Reshaping an antibody Fv against a small zinc finger protein

The target is a small CPxCG-related zinc finger protein from Syntrophomonadaceae, and the sequence used here may be just one domain of it. The site lies mostly on beta strands, with some help from nearby loops. The binder is an antibody Fv, made of heavy chain (HC) and light chain (LC) variable domains, each numbered sequentially. All structures here are models, and all binding outcomes are computed from them rather than measured.

Target sequence: MAISDDLAYELAYLSANGLDLEWSDMVCPDCGSKLTVIAVNDNRVPDFEVVICPVCEAQVKRIRADIGYRIAEIKTSAP

Starting binder: VH: EVKLVESGPELKKPGETVKISCKASGFTITDHDMNWVKQAPGKGLKWMGWINARTGKPTYADDFKGRFAFSLETSASTAYLQINNLKNEDTATYFCARVTIEDGGMAYWGQGTTLTVSS VL: DIVMTQAPATLSVTPGDRVSLSCRASQSVDKQLYWYQQKSHESPRLLLKYISQLASGIPSRFSGSGSGSDFTLTINSVEPEDVGMYYCQNDWDEPETFGGGTKLEIK

The two are predicted to dock like this:
């Protein structure tokens, strides 16, 4: 999926340092924005976070993210 | 057109193993996560877990940790559910279901595979 | 785990009736609430997403309402082809959970 070069660089760095990345695609129920969410896990003690839409700041869903998550909007061409 | 076609009915005995297939067409199987759902006869739907299409990593609901294994064969566009050491309570219809980003839910379902486990 | 409780278990109606099916979550699911229809001998079919949004191809006589932990599926004017089971589903948290279902039947 298309993510910024800066984000791709950061994800590669996190992965190279042994962190587990879990990719999920989801839709913000409030604004309809399409999102890619990458949970960052060290697989020690589970921790959970509520994903916040970067477009409208609505709560999207609760995910496991031991360390945290990264998020990007998937932009699509409108008609 | 998106389709999920599951393998045919299975008749098994306790202690045996079954492998149910779910063949995908009309999409790239590695682009969309696959969920598995159990429905015992006359009962409701029970989510079993999912397999991450990008990584192949399965996640199981608590009741399905152990004897159950999800896998993908990307070259065959097929997801699999394997159940080891079958028990009578495994008698059920098993569905594969795909989530789409556009619909946000399980919009595409296989036709179901009926498994009967009896002595 | 979030427990989804549906009521009533069975609903017997006459065609044309306006009916409502209840779904209650043991804790808030925010807007991650889905409804499915399952006709006899068929796979489930997605009806509503995000509480109230119709899935593709679903007739407008179906509607959803509610918030947080208390939700309702309404069929404005029941048709004979609507007989079957209706399930609500949480996708706020893992595990995803279904309600026990409501059977809709014609008197």
């Amino acid at each position: 999926m298309a993510i910024s070069d800066d984000l791709a660089y950061e994800l590669a760095y996190l992965s190279a340092n042994g962190l587990d990345l879990e990719w999920s695609d989801m839709v913000c129920p409030d604004c309809g924005s399409k999102l890619t969410v990458i949970a960052v896990n060290d697989n020690r003690v589970p921790d959970f976070e509520v994903v916040i839409c970067p477009v409208c700041e609505a709560q999207v869903k609760r995910i496991r993210a031991d360390i945290g998550y990264r998020i990007a909007e998937i932009k699509t061409s409108a008609p | 057109e998106v389709k999920l076609v599951e393998s045919g009915p299975e008749l098994k005995k306790p202690g045996e193993t079954v492998k149910i297939s779910c063949k995908a067409s009309g999409f790239t199987i590695t682009d969309h996560d696959m969920n598995w759902v159990k429905q015992a006869p006359g009962k409701g739907l029970k989510w079993m877990g999912w397999i991450n299409a990008r990584t192949g990593k399965p996640t199981y609901a608590d009741d399905f940790k152990g004897r159950f294994a999800f896998s993908l064969e990307t070259s065959a566009s097929t997801a699999y559910l394997q159940i080891n050491n079958l028990k009578n309570e495994d008698t059920a219809t098993y569905f594969c279901a795909r989530v789409t980003i556009e619909d946000g839910g399980m919009a595409y379902w296989g036709q179901g595979t009926t498994l009967t486990v009896s002595s | 785990d979030i427990v989804m409780t549906q009521a009533p278990a069975t609903l017997s109606v006459t065609p044309g009736d306006r009916v409502s099916l209840s779904c209650r979550a043991s804790q808030s699911v925010d807007k991650q609430l889905y409804w499915y229809q399952q006709k006899s001998h068929e796979s489930p079919r997605l009806l509503l997403k995000y509480i109230s949004q119709l899935a593709s191809g679903i007739p407008s006589r179906f509607s959803g309402s509610g918030s947080g932990s208390d939700f309702t599926l309404t069929i404005n004017s029941v048709e004979p082809e609507d007989v079957g089971m209706y399930y609500c589903q949480n996708d706020w948290d893992e595990p995803e959970t279904f309600g026990g279902g409501t059977k809709l039947e014609i008197k």

On the target, the strands supply Glu22 through Val27, Lys34, Val50 and Val60 through Arg62, while the loops add Pro29, Asp30 and Gln59. The starting HC meets Trp23 and Lys34, and the LC covers Pro29, Asp30 and the stretch around Lys61. Each variant is compared with the baseline, the best design up to that point.

1. We begin with HC A107V, which leaves predicted binding essentially unaffected. Neither alanine nor the larger, branched valine makes steady contact with the target from this CDR-H3 position. LC Trp92 picks up packing against target Gln59, but the baseline stays.

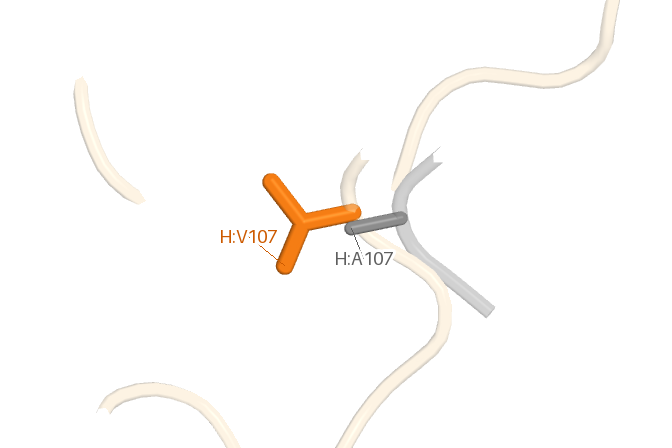
HC A107V, with no target residue near enough to draw; close-ups show the old side chain in gray, the new in orange and target residues in blue. Only one of the repeated predictions is pictured each time, with dashes for its possible hydrogen bonds; the description keeps to bonds found in a majority of the models.

2. HC D31S versus the baseline: about equivalent in predicted binding. This removes a negative charge from CDR-H1, at a position that has no lasting hold on the target before or after. LC Trp92 again reaches target Gln59, and the substitution is set aside.

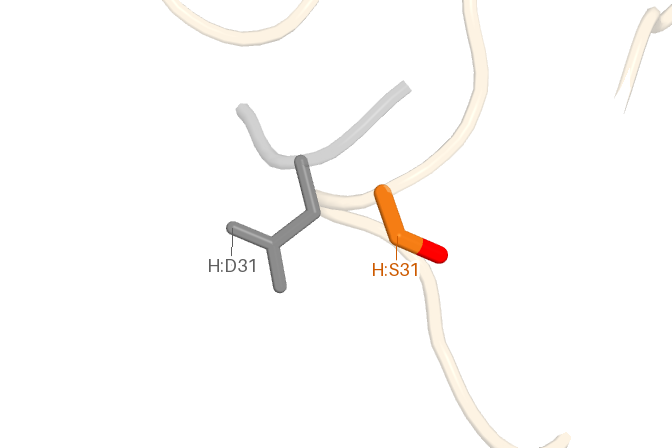
HC D31S, with no target residue close enough to appear.

3. With HC I101L, LC Q32P and LC Y50K together, the binder is predicted to bind far less readily. In the baseline, HC Ile101 packs against target Lys34, LC Tyr50 rests on Pro29, and LC Gln32 lies against Lys61 while hydrogen bonding to the Val60 backbone. The variant has no reliable modelled pose, so its contacts are unknown. Proline cannot make glutamine's side-chain hydrogen bond and lysine has no ring to lay on Pro29, but no single substitution can be blamed. All are dropped.

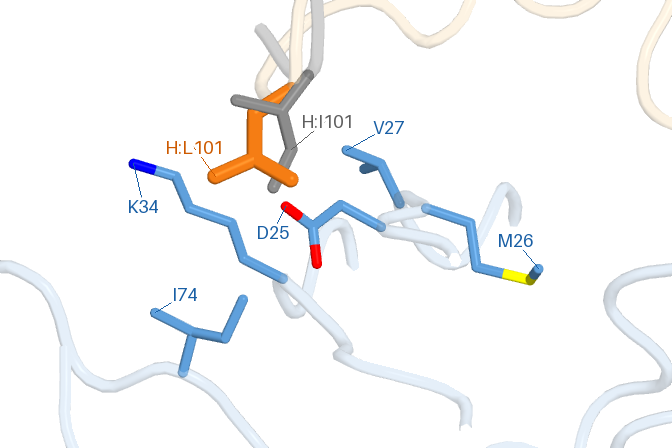
HC I101L with target Asp25, Met26, Val27, Lys34 and Ile74.

4. After LC Y50F, predicted binding is better than the baseline's. Tyrosine at this CDR-L2 position packs against target Pro29, whereas phenylalanine engages Val27 as well. The rings differ only by a hydroxyl, so the fully nonpolar one probably settles more easily onto this hydrophobic patch. This variant becomes the baseline.

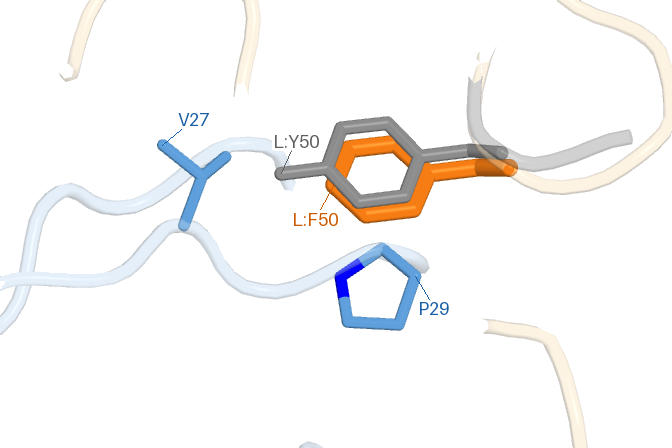
LC Y50F beside target Val27 and Pro29.

5. Following HC R54Y, T59G and I101R, the modelled complex is less stable. In CDR-H2, Tyr54 keeps the packing on target Trp23 and adds Met1, but lacks the arginine's salt bridge to Asp25. Gly59 gives up the threonine's faint contact with target Glu22. In CDR-H3, Arg101 packs against target Lys34 and Ile74 instead of Asp25 and Lys34. The lost bridge or the positive charge beside Lys34 could each be costly, and none of these substitutions is kept.

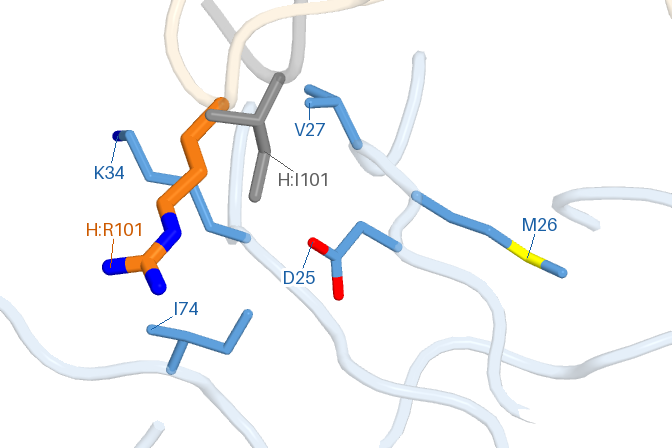
HC I101R among target Asp25, Met26, Val27, Lys34 and Ile74.

6. Here we examine LC D91T, and predicted binding is about unchanged. Threonine in CDR-L3 keeps the hydrogen bond from its backbone to target Lys61 but cannot form the aspartate's salt bridge. LC Glu96 pairs with Lys61 instead, which may make up the difference. The baseline stands.

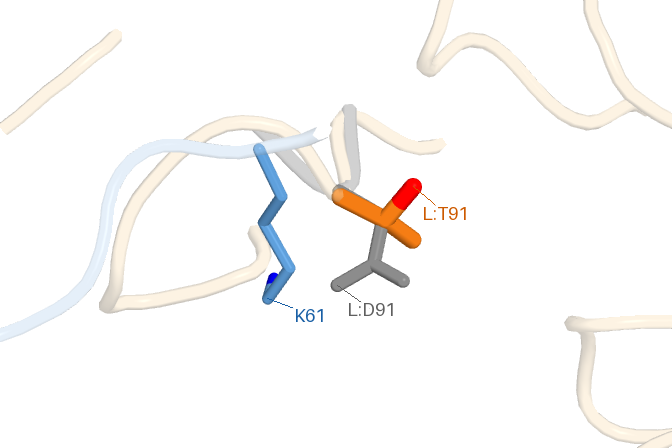
LC D91T next to target Lys61.

7. HC T100S, HC I101V and LC D93E versus the baseline: stronger predicted binding. HC position 100 makes no steady target contact either way. The smaller HC Val101 stays on target Lys34 but leaves Asp25, and the longer LC Glu93 keeps the salt bridge to Arg62 without packing against it. Elsewhere, LC Trp92 gains target Gln59, and LC Asp91 loses its backbone hydrogen bond to Lys61. These shifts do not clearly explain the gain, and all three substitutions enter the baseline together.

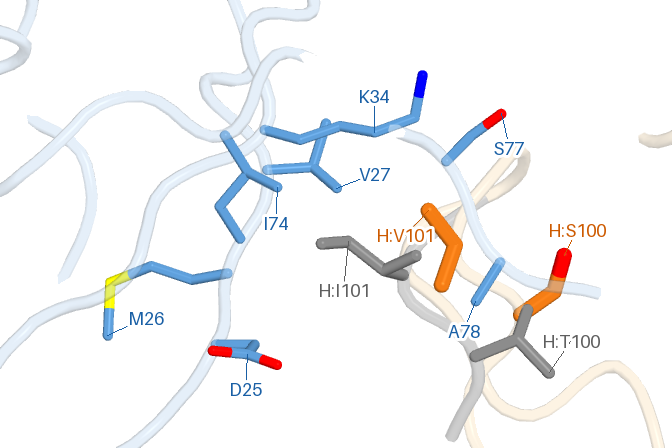
HC I101V and T100S with nearby target residues, including Asp25, Val27 and Lys34.

8. Carrying LC D30S and F50Y, the binder is expected to bind less readily. In CDR-L1, the aspartate's hydrogen bond to target Gln59 dwindles to a glancing contact from serine. Tyr50 keeps target Pro29 but loses Val27, reversing the gain of variant 4. Both may contribute, and new packing between HC Lys57 and target Glu22 does not rescue the variant. The baseline is retained.

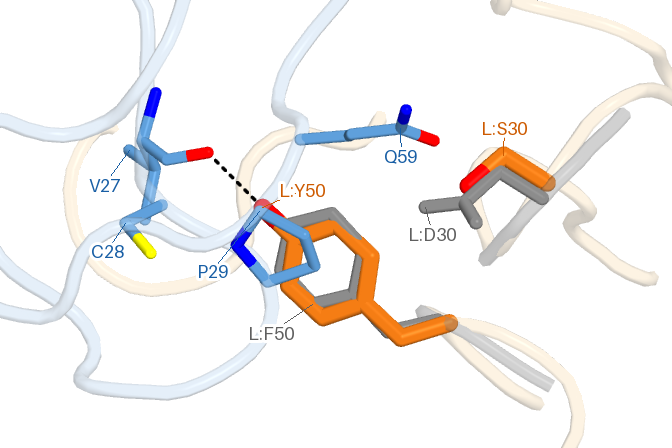
LC F50Y and D30S with target Val27, Cys28, Pro29 and Gln59.

9. After HC R54N, R98I and V101L, predicted binding is on par with the baseline. Asn54 loses the arginine's packing on target Met1 and Trp23, and Ile98 loses a hydrogen bond to the Pro79 backbone. Leu101, however, spreads across target Asp25, Met26 and Val27 as well as Lys34. Its wider reach may offset the losses, though the effects cannot be separated. Nothing is carried forward.

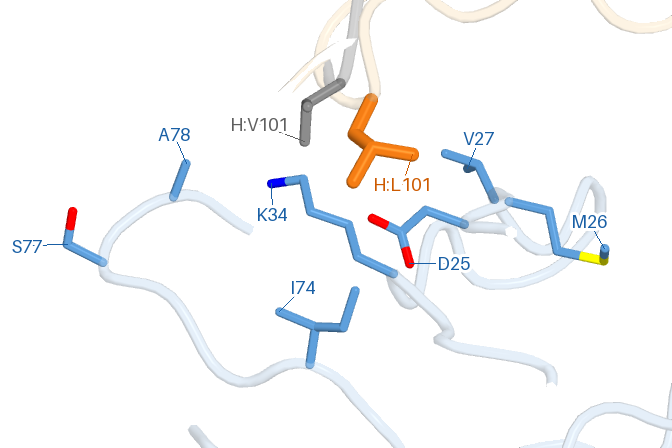
HC V101L with surrounding target residues, including Asp25, Met26, Val27 and Lys34.

10. Following HC R54E, the complex is predicted to be less stable. Arginine lies against target Met1 and Trp23, which glutamate only grazes. The shorter side chain offers less packing surface, and its negative charge probably sits poorly near target Asp25. Arg54 stays.

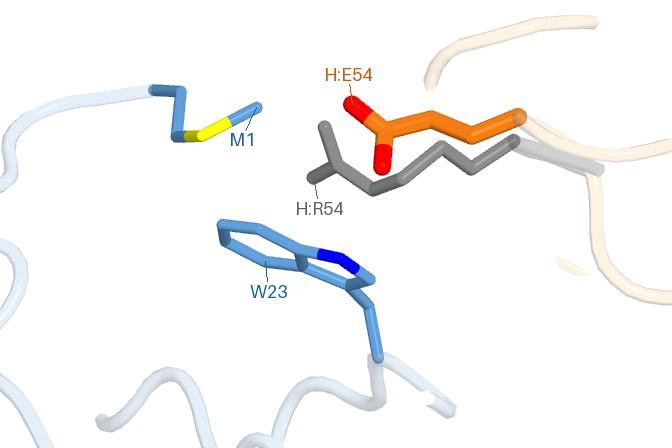
HC R54E beside target Met1 and Trp23.

11. Here HC A107V is examined on the current baseline, and predicted binding is again largely unaffected. Neither side chain engages the target steadily, so the extra hydrophobic bulk seems to have no partner. Alanine remains.

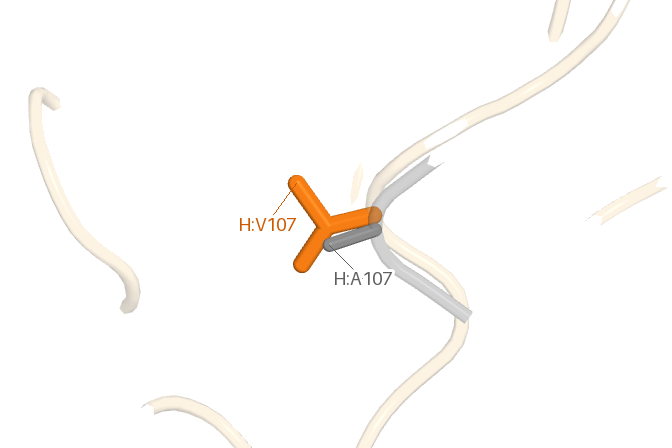
HC A107V, with no target residue within drawing range.

12. HC V101K versus the baseline: weaker predicted binding. Lysine packs against target Asp25 and forms a salt bridge with it, but abandons valine's contact with Lys34. An exposed ion pair may not repay that lost packing, especially with another positive charge nearby. The arginine in variant 5 fits this reading, and valine is kept.

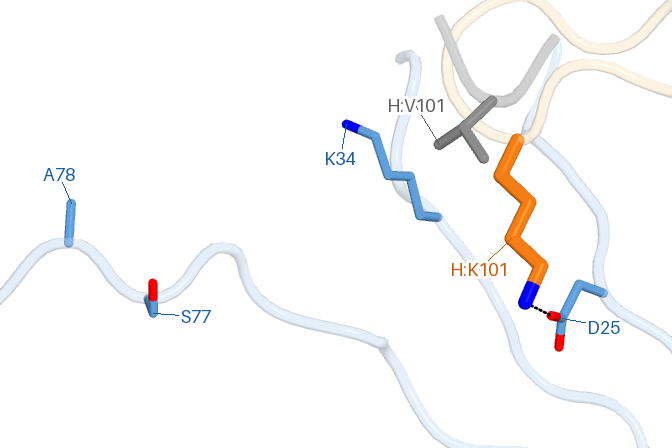
HC V101K with target Asp25, Lys34, Ser77 and Ala78.

13. Given HC D31S once more, the binder is expected to bind about as before. Both aspartate and serine now brush target Asp25, apparently too lightly for the charge to matter. The baseline is unchanged.

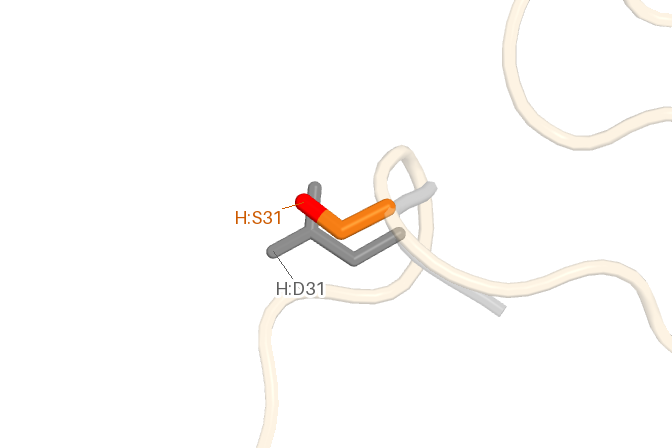
HC D31S, shown with no target residue close enough to draw.

14. After LC D91F, predicted binding is worse than the baseline's. As with threonine, a backbone hydrogen bond holds target Lys61 and LC Glu96 takes over the salt bridge. This time, though, HC Lys57 loses its bridge to target Glu22, and LC Lys31 stops packing against target Asp30. Since threonine is tolerated, the ring's bulk is a likelier cause than the missing charge. Phenylalanine is not adopted.

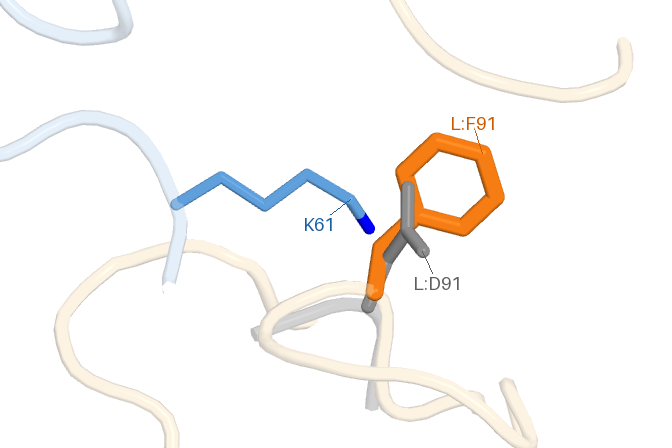
LC D91F next to target Lys61.

15. Following HC V101I, LC F50Y and LC Q53G, the modelled complex is less stable. HC Ile101 packs against target Lys34 just as valine does. In CDR-L2, Tyr50 again loses target Val27, and Gly53 has no side chain to replace glutamine's hydrogen bond to the Pro29 backbone. The looser grip around Pro29 is a plausible cause, although no substitution is isolated. The baseline holds.

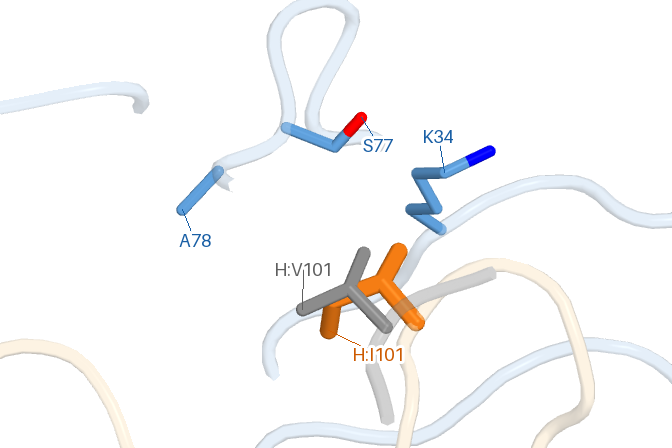
HC V101I with target Lys34, Ser77 and Ala78.

16. Here we examine HC H32P, which leaves predicted binding much the same. Histidine in CDR-H1 skims target Ala78 and Pro79, while proline packs against Asp25. The exchange brings no clear benefit, so histidine stays.

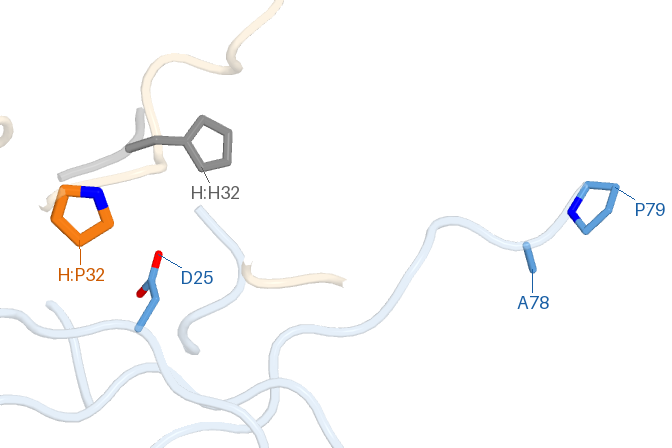
HC H32P with target Asp25, Ala78 and Pro79.

17. HC M106E and LC D91T versus the baseline: stronger predicted binding. LC Thr91 trades the salt bridge to target Lys61 for a hydrogen bond from its backbone. HC position 106 has no steady target contact as either residue, yet HC Val101 now extends onto target Asp25, Met26 and Val27, while HC Glu102 loses its bridge to Lys34. This suggests that CDR-H3 settles differently. D91T alone makes little difference on an earlier baseline, but M106E is never tested alone, so the credit goes to the pair. Both are kept.

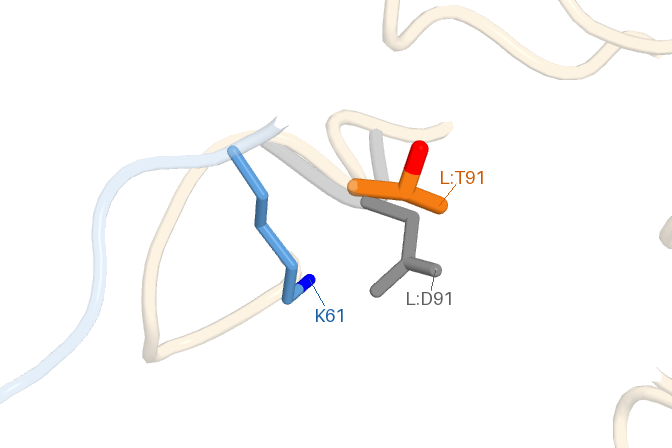
LC D91T beside target Lys61.

Variant 17 is the best design overall, with a confidently modelled interface and far better predicted binding than the start. It carries HC T100S, I101V and M106E, plus LC Y50F, D91T and D93E.

Final binder: VH: EVKLVESGPELKKPGETVKISCKASGFTITDHDMNWVKQAPGKGLKWMGWINARTGKPTYADDFKGRFAFSLETSASTAYLQINNLKNEDTATYFCARVSVEDGGEAYWGQGTTLTVSS VL: DIVMTQAPATLSVTPGDRVSLSCRASQSVDKQLYWYQQKSHESPRLLLKFISQLASGIPSRFSGSGSGSDFTLTINSVEPEDVGMYYCQNTWEEPETFGGGTKLEIK

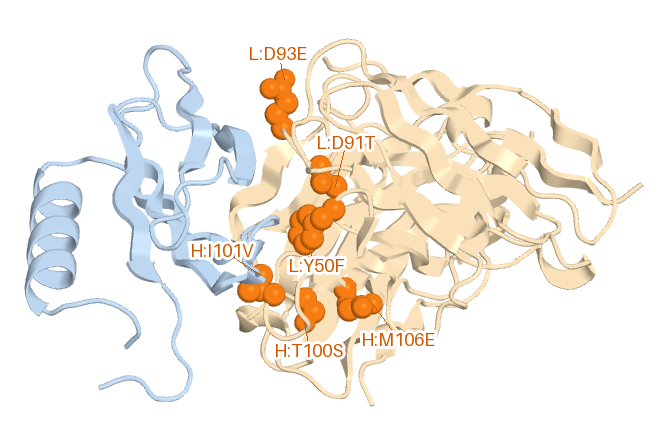
The final complex, with the target in pale blue, the binder in pale orange and side chains that differ from the start as orange spheres.

For this target, the predictions favor nonpolar packing ringed by polar contacts. LC position 50 prefers phenylalanine over target Val27 and Pro29, and HC position 101 suits an aliphatic residue such as valine against target Asp25 through Val27 and Lys34. LC Trp92, never varied, spans target Val50 and Gln59 through Arg62.

Around these, the best model uses HC Arg54 against target Trp23 and Asp25, LC Lys31 against target Asp30, and the acidic LC Glu96 and Glu93 opposite Lys61 and Arg62. That leaves LC position 91 free to be a small, neutral threonine. HC Asn52 and LC Gln32 and Gln53 hydrogen bond to the target's backbone, and LC Asp30 to its Gln59.

The predictions argue against a positive charge at HC 101, glutamate at HC 54, tyrosine at LC 50 and a bulky ring at LC 91. They also counsel caution in stripping hydrogen-bonding side chains from LC 30, 32 or 53, though those are only changed in combinations. The substitutions tried at HC 31, 32 and 107 make little predicted difference.